# A minibinder against a Nocardiaceae immunity protein 63 domain

An aspartate on one strand of the target sits within a cluster of lysine and serine side chains from the starting binder. The target is an immunity protein 63 domain-containing protein from Nocardiaceae, and its partner is a 69-residue minibinder. All structures and outcomes here are computed predictions, plausible but untested by experiment.

Target sequence: MRSDLRFHGPWNDRLPDPVPVVHRDLDVSVGGRELTTLTREHLEYWVRRIELEQPGNTFMVVDRPDEPGYIQTYRNSATDFYLEWSDAPPPAPSRQTVVNDEAQIVALLWAWLEGDYTELDALDWESFDRVTGDILS

Starting binder: MKYFSVEIDGERFIVTEKPSGSLKARAENGSRAYYLPGSILQIIEKDGSYRIVPVFYLKLKPITEEEAQ

Here is the predicted structure of the unmutated complex.
């Protein structure tokens, strides 16, 4: 099954005018789907649909093929999200926190796509070892 | 790409670690599973029910790409 962005709404070859910023060549998993492309509007659409349409797929993972680092969210409820941000595979630690606002999750994931880590760095992260589960800070 | 296997409650899963560090998983018996990097594996059973297993409880055994087929 190909990316839903190409066939189900905010993505096909007819982008809006003016053309939004588009991030391409991504490896996105959300709601049981694999996507390669996101605009801000697409990201809003998919984050909103977590849990609402696929009770067994309550997460969104964003990374790029062949590049270290990813950002991921897991939706526990309408207002309760787990957020994880990692720079590299083990042995590098990962970071986790809770965010209680859907719009903030969208903004943080978008900022990650933009390479703007200002708001991400300001969050109250819990650092952990991915191999052992040990809390590091 | 790195590949691993793991057994959870008698069921074997094939785990793929992407260059990013994120993990994906699939069950050999038709169950679907996704690792949530750094925290949990969500397993969707054939009957639509779920279970969640913390990833750090799992012993991932390295396997070859051929073995992961």
């Amino acid at each position: 099954m190909r990316s839903d962005l190409r066939f189900h709404g905010p993505w096909n070859d007819r982008l809006p005018d003016p053309v939004p910023v588009v991030h391409r060549d991504l490896d996105v998993s959300v709601g049981g789907r694999e996507l390669t492309t996101l605009t801000r509007e697409h990201l809003e659409y998919w984050v909103r649909r977590i849990e609402l349409e696929q009770p067994g797929n309550t997460f969104m993972v964003v990374d790029r093929p062949d590049e270290p680092g990813y950002i991921q969210t897991y939706r526990n409820s309408a207002t309760d999200f787990y957020l994880e941000w990692s720079d590299a595979p083990p042995p590098a630690p990962s970071r986790q926190t809770v965010v209680n606002d859907e719009a903030q999750i969208v903004a943080l994931l978008w900022a990650w796509l933009e390479g703007d880590y200002t708001e991400l760095d300001a969050l109250d992260w819990e650092s952990f070892d991915r191999v052992t589960g040990d809390i590091l800070s | 790409m790195k590949y691993f296997s793991v057994e959870i409650d008698g069921e074997r899963f094939i785990v793929t670690e992407k260059p990013s560090g994120s993990l994906k998983a699939r069950a050999e018996n038709g169950s679907r599973a996704y690792y949530l990097p750094g925290s949990i594996l969500q397993i969707i059973e054939k009957d639509g029910s779920y279970r969640i297993v913390p990833v750090f409880y799992l012993k991932l055994k390295p396997i070859t790409e051929e073995e992961a087929q």

That aspartate is Asp63, met by binder Lys18, Ser20 and Ser22. Binder strand 4 lies across target Phe59, Tyr70, Gln72 and Tyr74, while a late binder loop rests on target Thr132 and Gly133. Every swap is in the binder, and each design is built from and compared with the incumbent, the best design so far.

## Strand 4 and the loop facing target Asp63

With Y35K in place, the binder is predicted to outbind the starting design. On strand 4, the old tyrosine only grazes target Gln72, and the lysine only grazes target Phe59 and Gln72. Elsewhere, binder Tyr57 gains packing on target Pro90 and Arg130 and a backbone hydrogen bond to the latter, while binder Lys18 loses packing on target Asp27. The benefit may therefore be indirect. Y35K is carried forward.

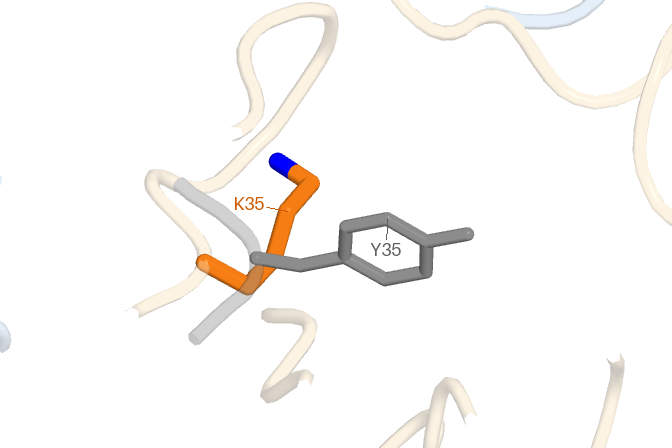
Y35K, with the old side chain gray and the new one orange; target residues, blue in close-ups, are too distant to be drawn here. Only one of the repeated predictions is pictured each time, with dashes for its possible hydrogen bonds; the text goes by what most predictions agree on, which may be fewer bonds.

With L36F+I44M+L58P, the modelled binder holds the target less firmly than the incumbent. Binder Phe36 keeps leucine's contacts with target Phe59 and Tyr74 and adds Gln72 and Tyr82, while binder Met44 on strand 5 finds no steady partner. In the late loop, binder positions 57 and 58 lose their backbone hydrogen bonds to target Arg130 and Val131. Proline has no amide hydrogen to donate, which may explain that loss.

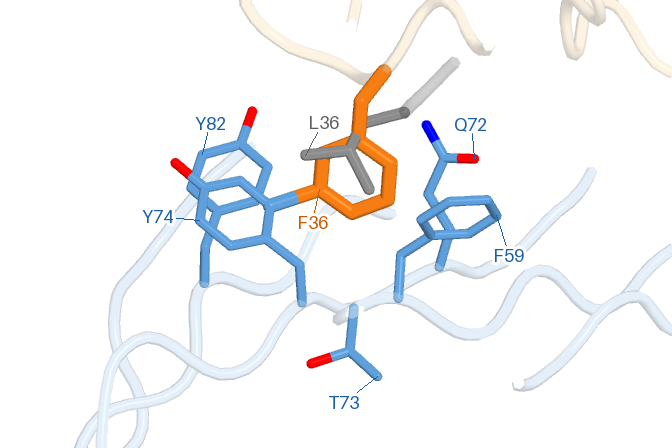
L36F beside target Phe59, Gln72, Tyr74 and Tyr82.

Put simply, K18Y+L36I+Y57F is predicted to make the binder stick far less tightly, and no reliable pose emerges. In the incumbent, Lys18 on strand 2 forms salt bridges with target Asp27 and Asp63, which neutral tyrosine cannot replace. That is a plausible cause, though the other swaps also alter side chains that lie against target Phe59 and Pro90.

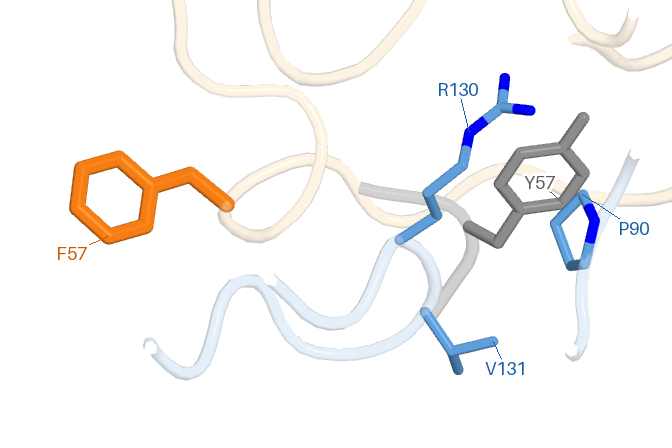
Y57F laid onto the incumbent's pose, with target Pro90, Arg130 and Val131.

The G21I+S22D+L58W design, as modelled, is seemingly a far weaker binder, with no dependable placement. On the incumbent's strand 3, the Gly21 backbone bonds to target Arg130, and binder Ser22 hydrogen-bonds to target Asp63. Isoleucine may crowd the glycine's space, and aspartate would bring like charges together. Tryptophan also adds bulk where leucine meets target Val131.

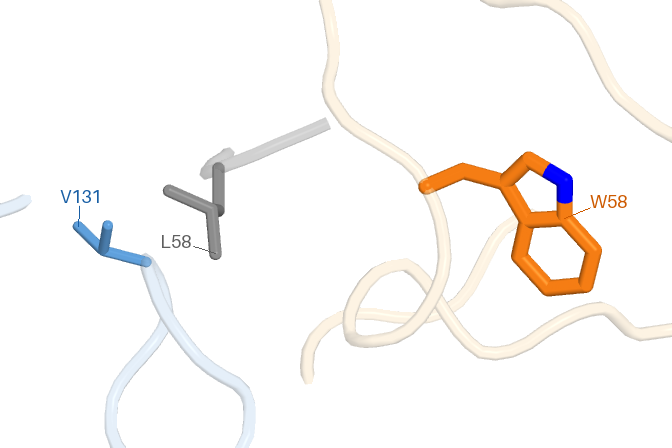
L58W laid onto the incumbent's pose, with target Val131.

P19T+G21R+Q42H is computed to be strongly unfavorable for binding. The incumbent's Pro19 rests on target Asp66, and its Gln42, on strand 5, bonds to the backbone of target Gly56. The new contacts are too uncertain to read. Binder Gly21 again gives way to a large residue, suggesting limited room without proving it.

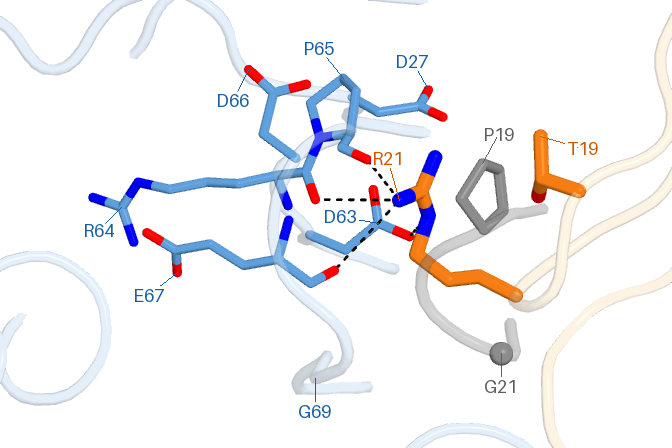
G21R and P19T near target Asp27, Asp63, Arg64 and Asp66.

## Around target Phe59, Val131 and Asp63

With Y34F+L36M+Y50W in place, the binder is predicted to underperform the incumbent. Binder Tyr34 and Leu36 both lie against target Phe59, but neither replacement keeps a steady contact. On strand 6, tryptophan merely brushes target Pro55, Gly56 and Thr58, where tyrosine sat against Gly56. Hydrophobic character alone seems insufficient for this surface.

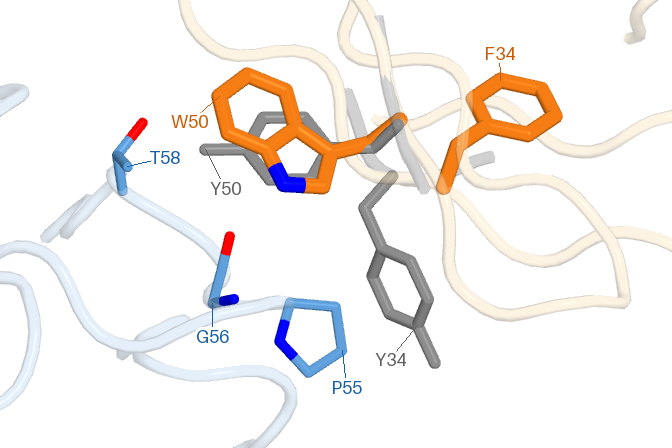
Y50W and Y34F, with the old binder laid onto the new pose, near target Pro55, Gly56 and Thr58.

With L58R, the binder is expected to hold the target less firmly. Arginine keeps leucine's packing and backbone bond with target Val131 and adds a hydrogen bond to the backbone of target Thr132. However, neighboring binder Tyr57 loses its packing on target Arg130 and its backbone bond to Val131. In this setting, the new bond apparently fails to repay the disturbance next door.

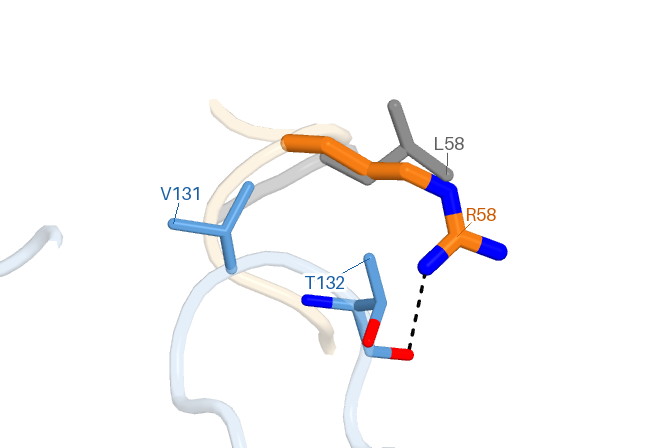
L58R beside target Val131 and Thr132.

S20N+Y34P+I40V makes the modelled binder stick far less tightly, leaving its position unresolved. The incumbent's Ser20 bonds to target Asp63 and pairs its backbone with target Glu67 and Gly69, an arrangement that may need a small side chain. Proline at binder position 34 could also distort strand 4. Binder Ile40 has no steady contact to lose.

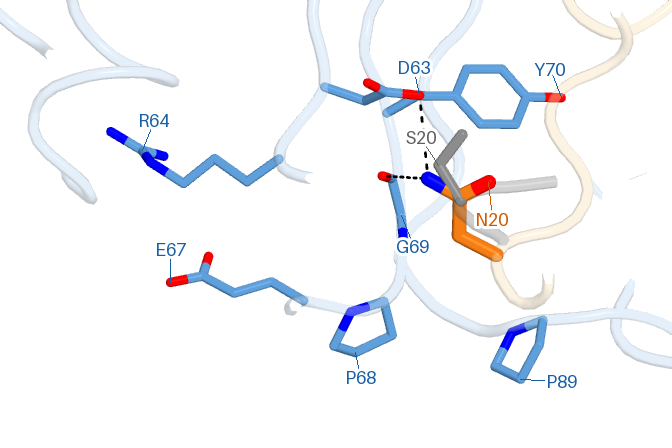
S20N among target Asp63, Arg64, Glu67 and Gly69.

The S20V+L36M+F56Q design is, by prediction, a much weaker binder, again without a trustworthy pose. Valine lacks the hydroxyl that binder Ser20 offers target Asp63. The other swaps change the packing against target Phe59 and remove a ring from target Thr132 and Gly133, so the blame cannot be assigned to one.

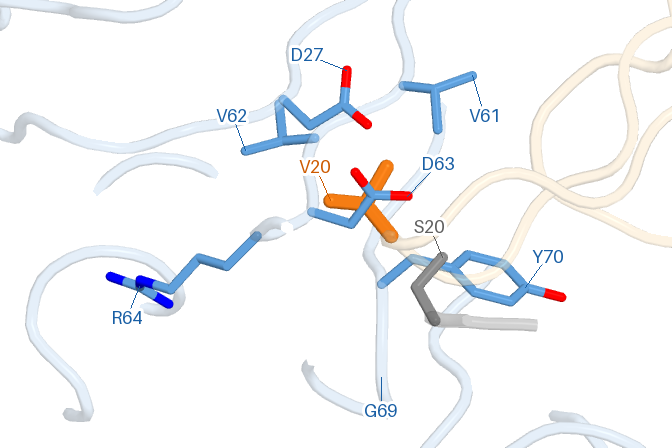
S20V laid onto the incumbent's pose, with target Asp27, Asp63, Gly69 and Tyr70.

## The target's Asp66 loop and the strands at Gln72 and Glu84

E17V+P19Y+P37T is predicted to be highly unfavorable for binding. In the incumbent, Glu17, Pro19 and Pro37 lie against target Pro89, Asp66 and Gln72, respectively. Removing both prolines may loosen the binder's backbone, but no credible complex is available to show what changes.

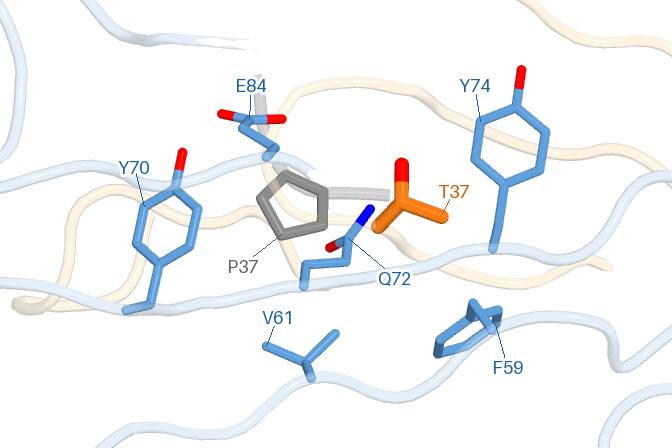
P37T laid onto the incumbent's pose, with target Tyr70, Gln72, Tyr74 and Glu84.

With P19Y+K35F+L58R in place, the binder is predicted to outbind the incumbent by a wide margin. Binder Tyr19 extends proline's contact with target Asp66 along Glu67 and Pro68. Binder Phe35 makes a backbone hydrogen bond to target Gln72, which lysine only grazed, and binder Arg58 adds packing on target Thr132. Binder Tyr34 and Gln42 also gain contact with target Gly56 and Pro55, respectively.

All three swaps are carried forward. L58R alone was a predicted loss, and P19Y appeared in a losing design, so K35F is a tempting explanation, but the gain may depend on the combination.

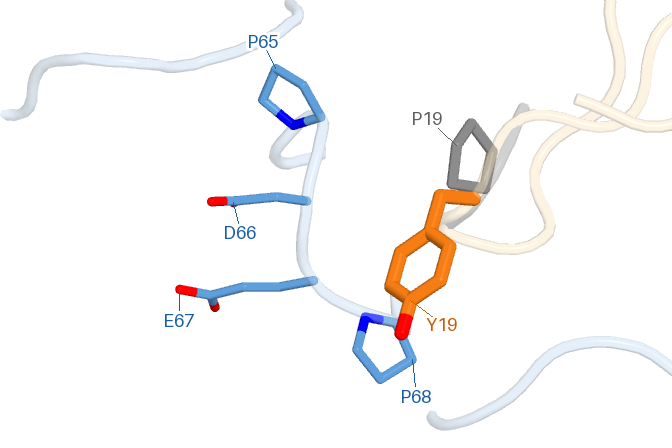
P19Y beside target Pro65, Asp66, Glu67 and Pro68.

With Y19P+G38R+F56P, the modelled binder holds the target more firmly. In the loop after strand 4, binder Arg38 keeps glycine's backbone bond to target Glu84, lies against target Gln96 and Phe128, and forms a salt bridge with target Glu126. Its neighbors Pro37 and Ser39 gain packing on target Glu84 and Phe128, respectively.

Both new prolines touch less than the rings they replace: binder Pro19 keeps only target Asp66, and binder Pro56 only target Thr132. The wider footprint around binder position 38 may outweigh this, though no swap is isolated. This design becomes the incumbent.

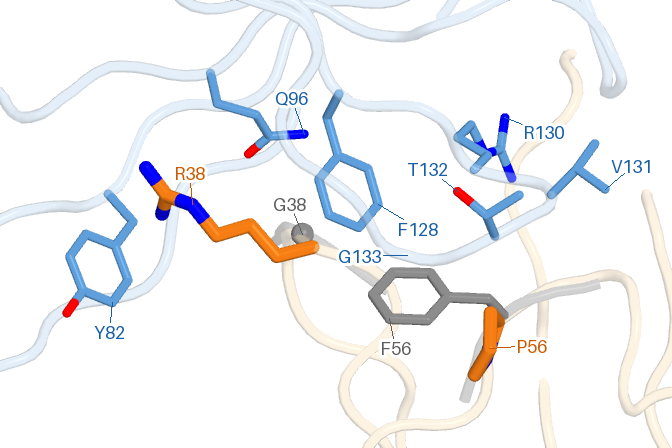
G38R and F56P with target Gln96, Phe128, Arg130, Thr132 and Gly133.

Put simply, S20Q+Y57F+R58Q is expected to make the binder stick less tightly. Binder Gln20 reaches the backbone of target Arg64 but gives up serine's bonds to target Asp63 and Glu67, again suggesting that a longer side chain fits poorly. In the late loop, backbone pairing persists, but binder Phe57 loses packing on target Val131, as does binder Gln58 on target Thr132.

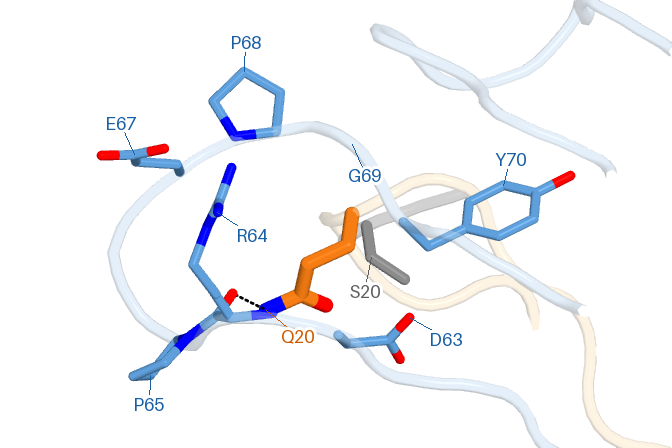
S20Q among target Asp63, Arg64, Glu67 and Gly69.

The S22P+F35S+R58H design, modelled with the target, is seemingly a far weaker binder and settles into no clear pose. Proline removes the hydroxyl that binder Ser22 presents to target Asp63 and may disrupt strand 3. The other swaps replace residues that engage target Gln72 and Val131, so they may contribute too.

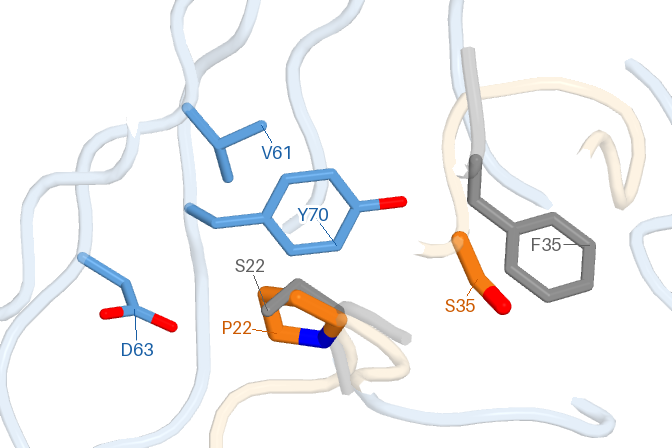
S22P and F35S with target Val61, Asp63 and Tyr70.

R38M is predicted to be about neutral for binding. Methionine preserves the backbone bond to target Glu84 and the packing on target Gln96 and Phe128, but forms no salt bridge with Glu126. This lone swap suggests that the charge is dispensable and that a long, flexible side chain covers the patch equally well. The incumbent keeps Arg38.

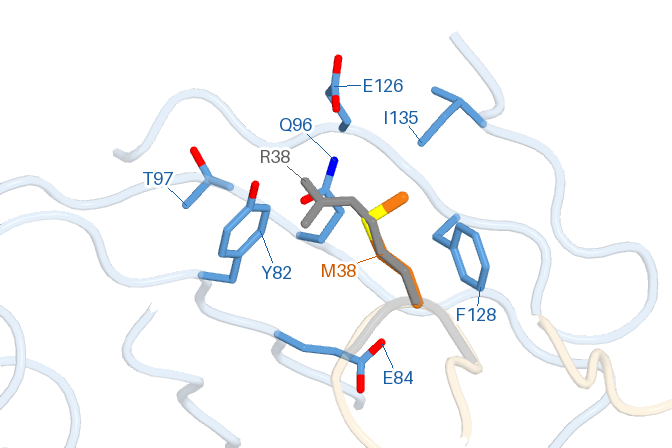
R38M beside target Glu84, Gln96, Glu126 and Phe128.

## Strands 4 and 5 and the target's Pro55 loop

With P19K+Q42R+P56S in place, the binder is computed to fall far short of the incumbent. Binder Lys19 gains a salt bridge to target Asp66, and binder Arg42 trades glutamine's bond to target Gly56 for bonds to Pro55 and Tyr74. Binder Ser56 only skims target Val131 and Thr132. Meanwhile, binder Leu36, Pro37 and Arg38 lose contacts with target Phe59, Gln72 and Glu84, respectively. The new polar links seem not to compensate for a looser center.

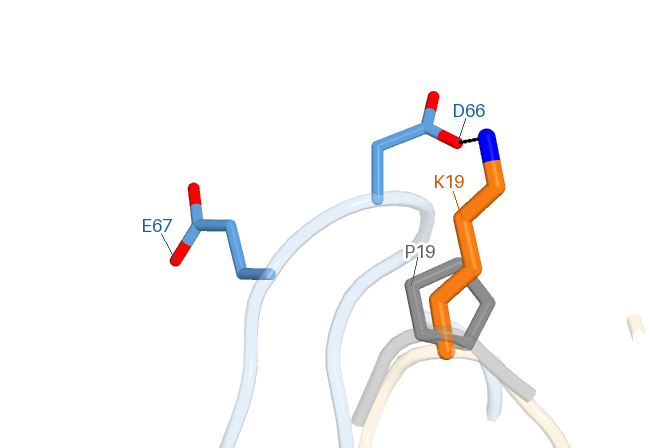
P19K beside target Asp66 and Glu67.

With L23Y+F35L+I44L, the predicted hold on the target is far less firm. Binder position 23, on strand 3, remains marginal, and binder Leu44 meets target Pro55 as isoleucine did. Binder Leu35, however, lacks phenylalanine's backbone bond to target Gln72. The bonds from binder Arg38 to target Glu84 and from binder Gln42 to target Gly56 also vanish, although Arg38 gains one to target Gln96. Side-chain changes can apparently shift the backbone beyond their own sites.

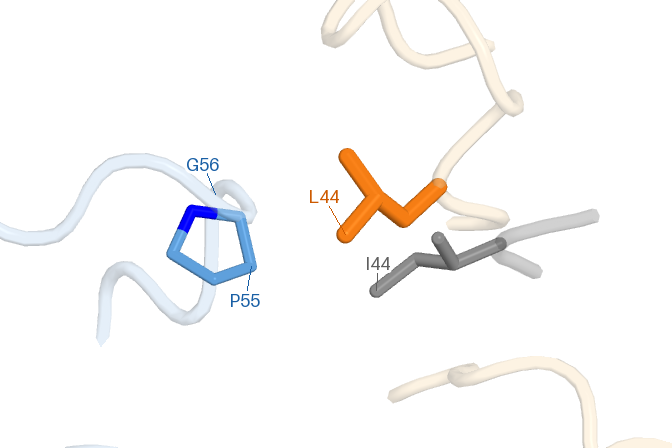
I44L beside target Pro55 and Gly56.

E17W+P37R+Q42S makes the modelled binder stick far less tightly. Binder Trp17 gains packing on target Pro90 and Arg130, and binder Ser42 retains the bond to target Gly56. But where binder Pro37 nestles among target Gln72, Tyr74, Tyr82 and Glu84, arginine meets only Tyr82. The backbone bonds from binder Phe35 and Arg38 are lost as well, suggesting that compact proline helps seat this stretch.

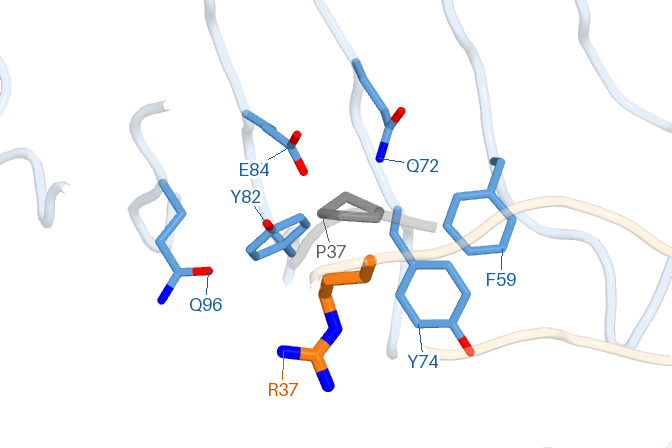
P37R among target Gln72, Tyr74, Tyr82 and Glu84.

## The whole interface

The best design overall is the one produced by Y19P+G38R+F56P. It differs from the start by Y35F+G38R+F56P+L58R and is predicted to bind far better, with a confidently modelled interface.

Final binder: MKYFSVEIDGERFIVTEKPSGSLKARAENGSRAYFLPRSILQIIEKDGSYRIVPVPYRKLKPITEEEAQ

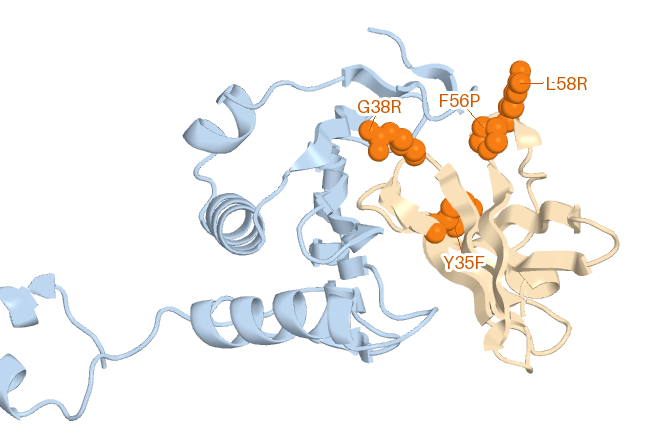
The final complex, with the target pale blue, the binder pale orange and side chains that differ from the start as orange spheres.

The predictions favor a binder that meets target Asp63 with a positive side chain at position 18 and small hydroxyl groups at 20 and 22, with glycine between them. Across target Phe59, Gln72 and Tyr74, they favor binder Tyr34, Phe35, Leu36 and a compact Pro37. Binder position 38 suits a long side chain, charged or not, that reaches target Gln96 and Phe128. Binder positions 57 and 58 should keep their backbone pairing with target Arg130 and Val131.

Most warnings come from combined swaps and remain tentative. The predictions disfavor bulk or negative charge at binder positions 20 to 22, proline at 22, 34 or 58, and new peripheral contacts that come at the cost of the binder's backbone bonds to target Gln72 and Glu84.